The starting design, an 81-residue minibinder, lay against its target, a DinB family protein from Bacteroidota, mainly through helices 2 and 4.

Target: MKIYCQENLNEIKKVLIQLTNDQYAYPSTTLFGATIGQHVRHILEFYQSVFNGLKTKVINYDNRERNLLIETDSAYAIQIIDLINSQLALNIPDESLVLEGNFCAEEGKEMTIQTSFLRELAYCLEHSIHHQALIKVGLLDVNCISYIDETFGLAPATIRYRKICAQ

Starting design: QSESSEEALEEVLEEARETAESKDLSREKKIEIIKVALAYLVNILERAEDGDGFGFGYGFSDYVTDAIDILFQMLKKLKKQ

Binder helix 2 covered a largely hydrophobic patch formed by target L31, F32, L134 and V137, while acidic residues on helix 4 met target K136 and R162. All structures and effects here were computed, so they are plausible predictions that no experiment has checked. Each step applied swaps to the baseline, the best design up to that point.

The first step was E49M/G51S/T65E/D69S. Binder E49 and T65 had flanked target H130, G51 had no lasting contact, and D69 had formed salt bridges with target K136 and R162. The variant ranked worse. E65 gained a hydrogen bond to H130, but S69 kept only a hydrogen bond to R162. The lost charge pairing may have contributed, though the swaps could not be separated.

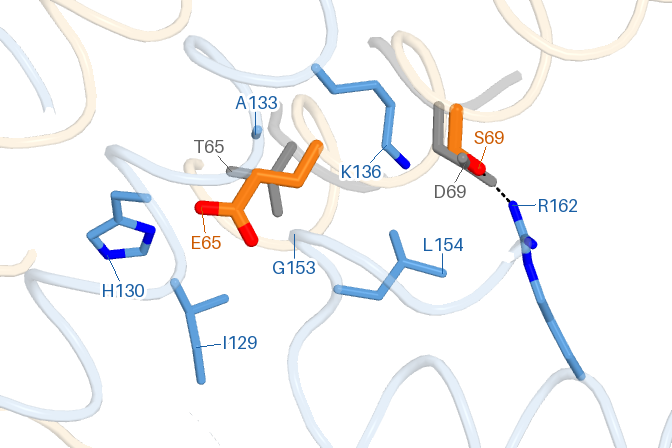
T65E and D69S near target H130, K136 and R162, with old side chains gray, new ones orange and target residues blue. Dashes in these pictures mark polar contacts in a single prediction; a bond that most other predictions lack is treated as absent in the text.

L45Y replaced a binder leucine nestled against target H130 and L134. The predicted loss was large. The tyrosine hydrogen-bonded to H130, but binder S61 lost touch with that histidine, suggesting that the larger ring disturbed the surrounding fit.

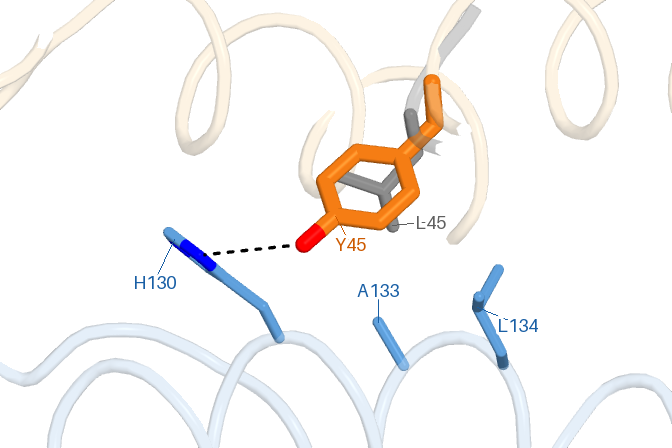
L45Y beside target H130, A133 and L134.

Next came V42Y/F56I/Y58Q/D69Q. Binder V42 had sat in the hydrophobic patch, F56 had grazed target R119 and E126, Y58 had rested on target A157, and D69 had held its salt bridges. This ranked far worse, and the model could not place the binder reliably. Crowding by Y42 and the missing charge at 69 were both plausible causes.

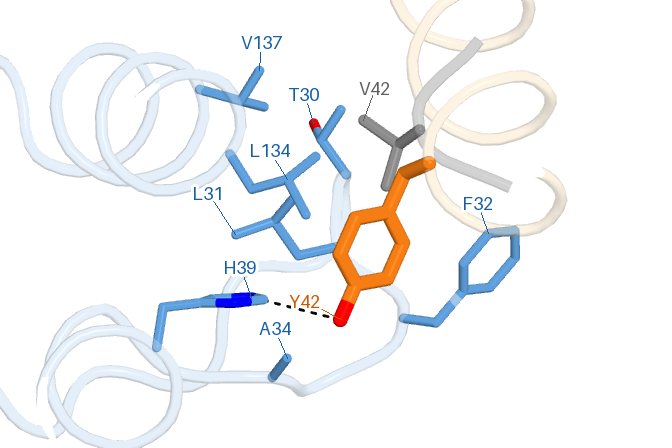
V42Y among target L31, F32, L134 and V137.

F72I changed a binder ring that lay against target K136, I145 and I148. The swap was predicted to boost binding, and it entered the baseline. I72 kept K136 and I145 and reached V137 in place of I148. A compact aliphatic side chain apparently suited this spot, even though a few contacts elsewhere disappeared.

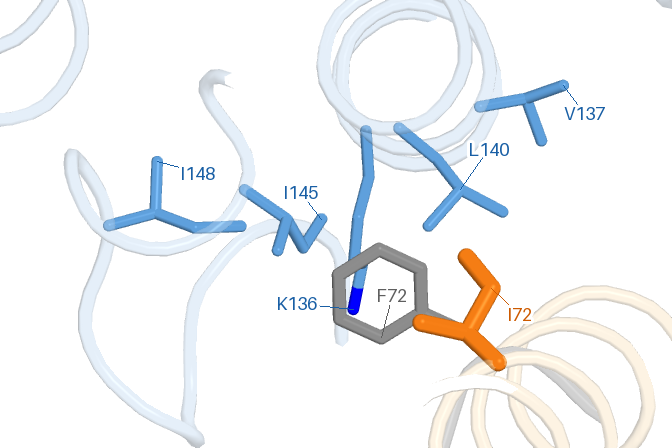
F72I near target K136, V137, I145 and I148.

E49M was then tried alone, removing the binder glutamate's hydrogen bond to target H130. The ranking stayed about level, and the swap was not kept. Methionine lay along target H130 and H131, so its packing may have made up for the hydrogen bond.

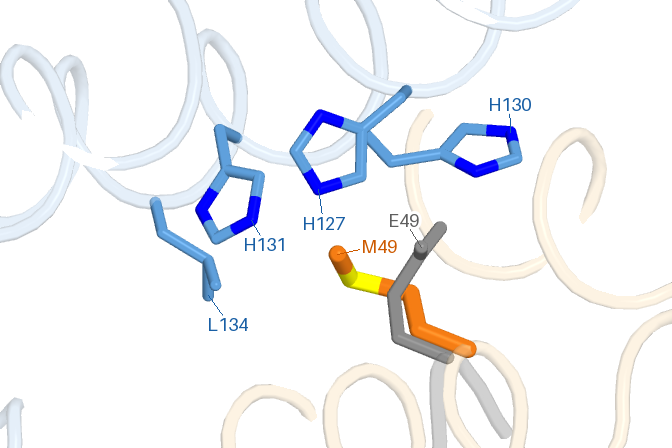
E49M beside target H130 and H131.

L45I altered only the branching of a binder side chain touching target L134. It ranked far worse. Isoleucine still reached L134, and binder E49 lost some packing against target H130, too little change to explain the drop. Together with the tyrosine result, this suggested a need for leucine's particular shape.

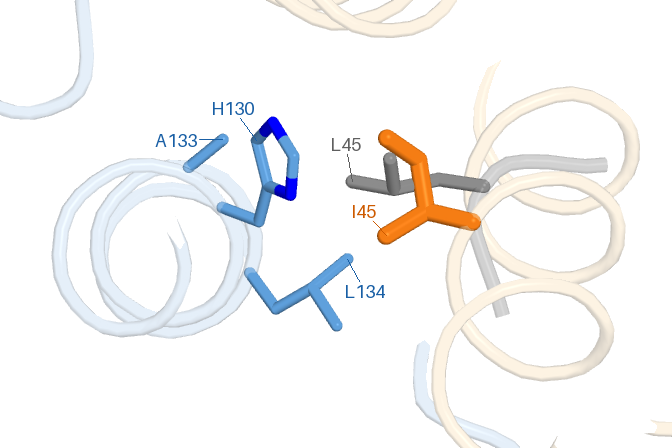
L45I near target H130, A133 and L134.

G53P stiffened binder helix 3 where glycine had only brushed target Y123. Predicted binding was essentially unchanged, so the baseline stood. Proline touched target F103 and its backbone hydrogen-bonded to Y123, a reminder that added contacts need not improve a design.

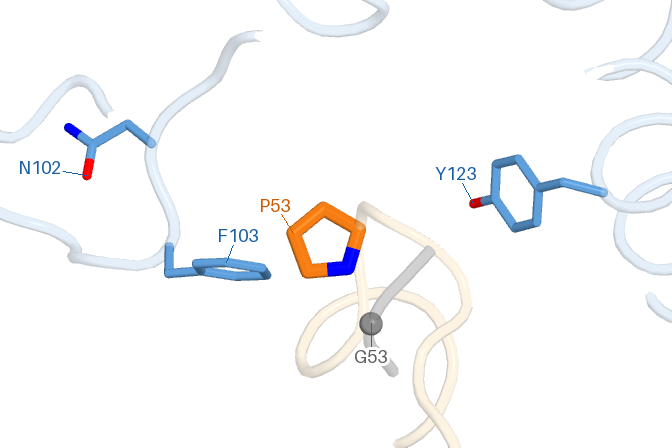
G53P near target F103 and Y123, with the old binder overlaid on the new pose.

G53Q/F54Q/F56Y/G57A reworked the same stretch. Binder F54 had touched target F103 and made a backbone hydrogen bond to R119, while the other three had skimmed the surface around target Y123 and E126. The variant ranked about the same and was set aside. Q53 bonded to Y123 through its backbone, Q54 stayed against F103, and Y56 and A57 found no regular partner. This region seemed to contribute little.

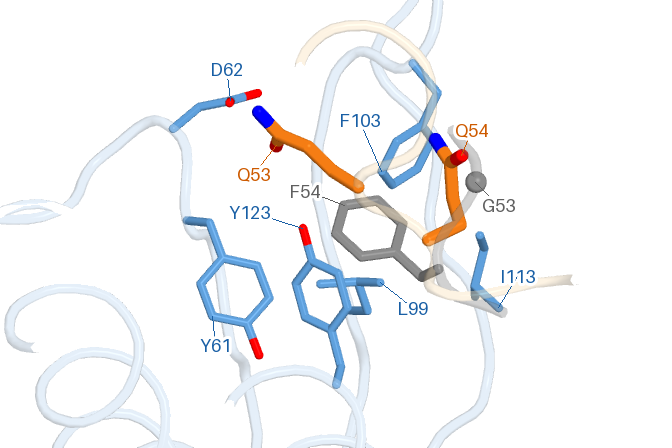
F54Q and G53Q near target L99, F103, I113 and Y123.

F54L/G55Q/L75I/K76I spanned two regions. Binder F54 had contacted target F103 and R119, G55 and L75 had lightly touched target E126 and L140 respectively, and K76 had leaned on target I145. The result was a predicted gain, and all four swaps joined the baseline. L54 and Q55 made no persistent contact, whereas I75 settled against L140 and I76 against I145. Better hydrophobic packing along helix 4 was a reasonable explanation, but no swap was tested alone.

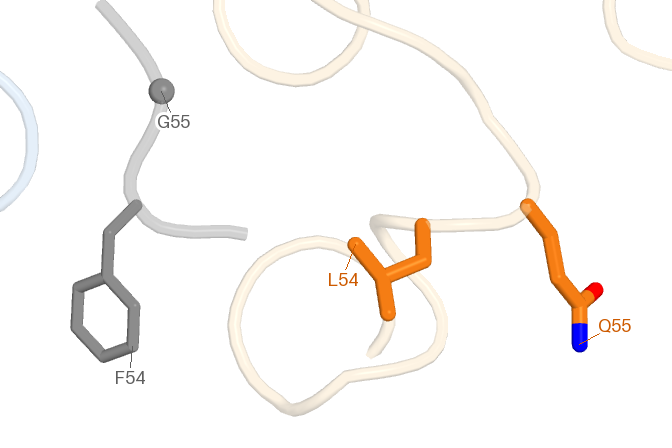
F54L and G55Q, with the old binder overlaid on the new pose and no target residue near enough to draw.

In N43L/E49A/I68Q/D69L, the outgoing binder residues were N43 against target F32, E49 against H130, I68 loosely near A133 and V137, and D69 paired with K136 and R162. The set was predicted to diminish binding sharply. L43 and A49 kept their neighbors, and Q68 hydrogen-bonded to the backbone of A133, but L69 hardly reached R162. The salt bridges were gone, as was binder D62's hydrogen bond to H130, and these losses may have outweighed the new contacts.

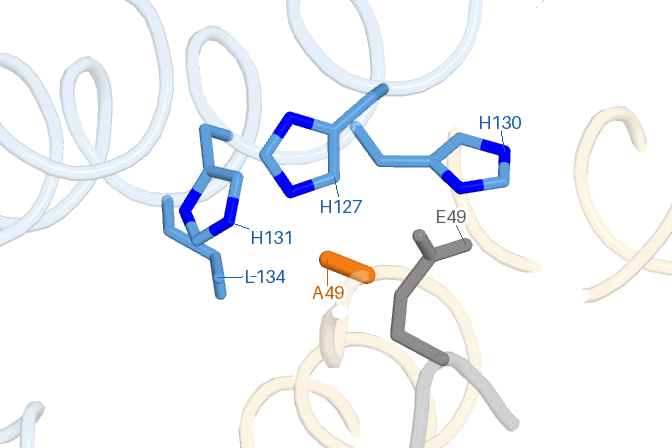
E49A near target H127, H130 and H131.

T65E returned on its own, replacing the binder threonine that rested on target H130 and A133. It ranked worse. The glutamate reached target I129 and hydrogen-bonded to H130, while binder S61 and D62 lost their contacts with that histidine. The longer side chain appeared to win its hydrogen bond at its neighbors' expense.

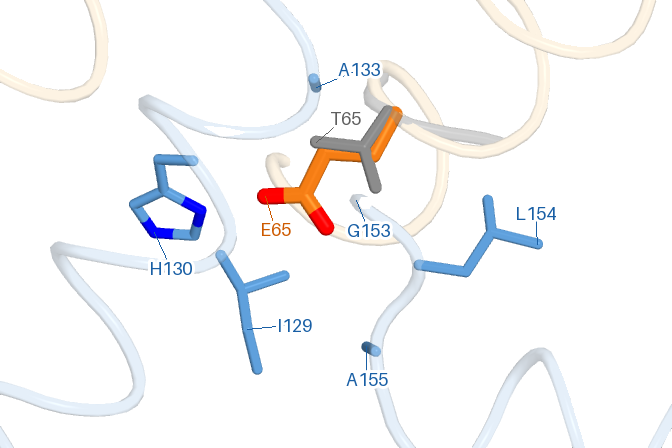
T65E among target I129, H130 and A133.

L38P/I68V/D69N/K79L followed. Binder L38 had covered target T30 and V137, and D69 had bridged K136 and R162, while I68 had only loose contact with target A133 and V137, and K79 with L140 and N143. A large predicted loss resulted, along with a shifted pose. P38 lost hold of the target, N69 kept just a hydrogen bond to K136, V68 touched A133, and L79 remained marginal. Proline may have distorted helix 2, compounding the loss of charge at 69.

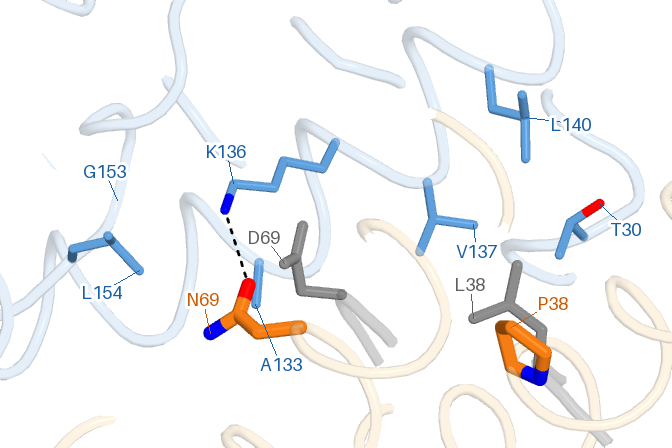
D69N and L38P near target T30, K136 and V137.

Y58R changed a binder loop residue that by then had no consistent target contact. The ranking scarcely moved, and tyrosine stayed. Arginine formed a salt bridge with target E126 but also approached the positive R119, so attraction and repulsion may have canceled.

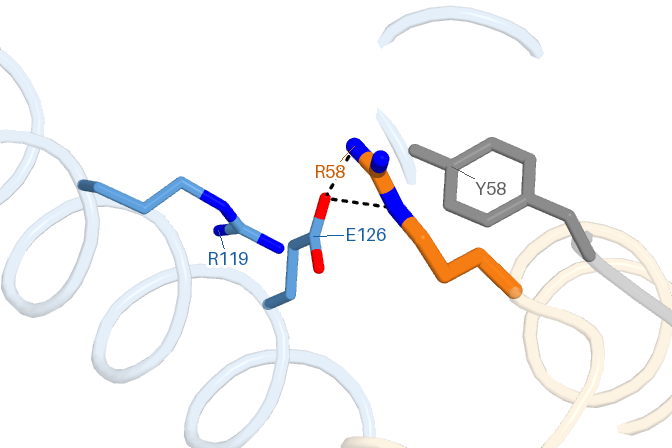
Y58R near target R119 and E126.

D69E lengthened the binder acid that paired with target K136 and R162 and touched L154, while preserving its charge. This gave a predicted loss. E69 kept K136 and L154, but both it and binder D66 lost their salt bridges to R162. Charge alone was apparently insufficient, and aspartate's shorter reach seemed to position the network better.

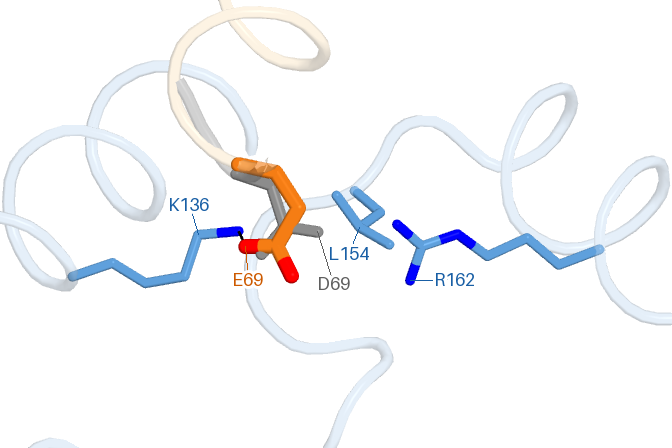
D69E near target K136, L154 and R162.

A39L/V42Y/S61H/D62M enlarged residues on both main helices. Binder A39 had grazed target T30 and F32, V42 had filled the hydrophobic patch, and S61 and D62 had contacted target H130. The variant ranked far worse and yielded no trustworthy binding arrangement. Both designs containing V42Y ended this way, which pointed to crowding there without isolating it.

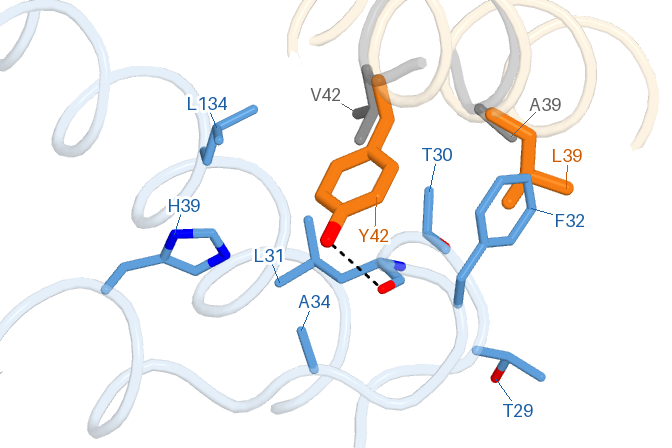
V42Y and A39L near target T30, L31, F32 and L134.

The best design overall carried F54L/G55Q/F72I/L75I/K76I. It ranked better than the start, and its interface was modeled with confidence.

Final design: QSESSEEALEEVLEEARETAESKDLSREKKIEIIKVALAYLVNILERAEDGDGLQFGYGFSDYVTDAIDILIQMIIKLKKQ

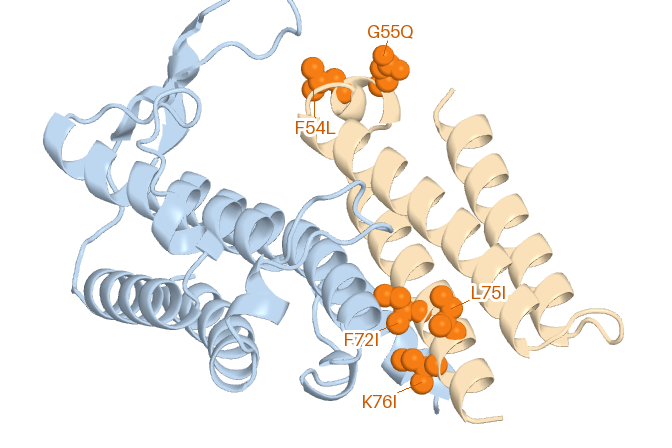
The final complex, with the target pale blue, the binder pale orange and the changed side chains as orange spheres.

For this target, the predictions favored aliphatic residues on binder helix 2: L38 and V42 over the patch around target F32 and V137, and specifically leucine at 45 against L134. On helix 4 they favored isoleucine at 72 and, less certainly, at 75 and 76, facing target V137, L140 and I145. The preferred polar arrangement kept binder S61, D62 and T65 around target H130, with D66 and especially D69 meeting the target's positive charges at R162 and K136. Every variant that replaced D69 ranked worse.

Binder position 49 tolerated methionine, and extra contacts from positions 53 to 58 brought no predicted benefit. The predictions argued against tyrosine or isoleucine at 45 and glutamate at 65 or 69, and, from combined swaps only, against a bulky ring at 42 or proline at 38.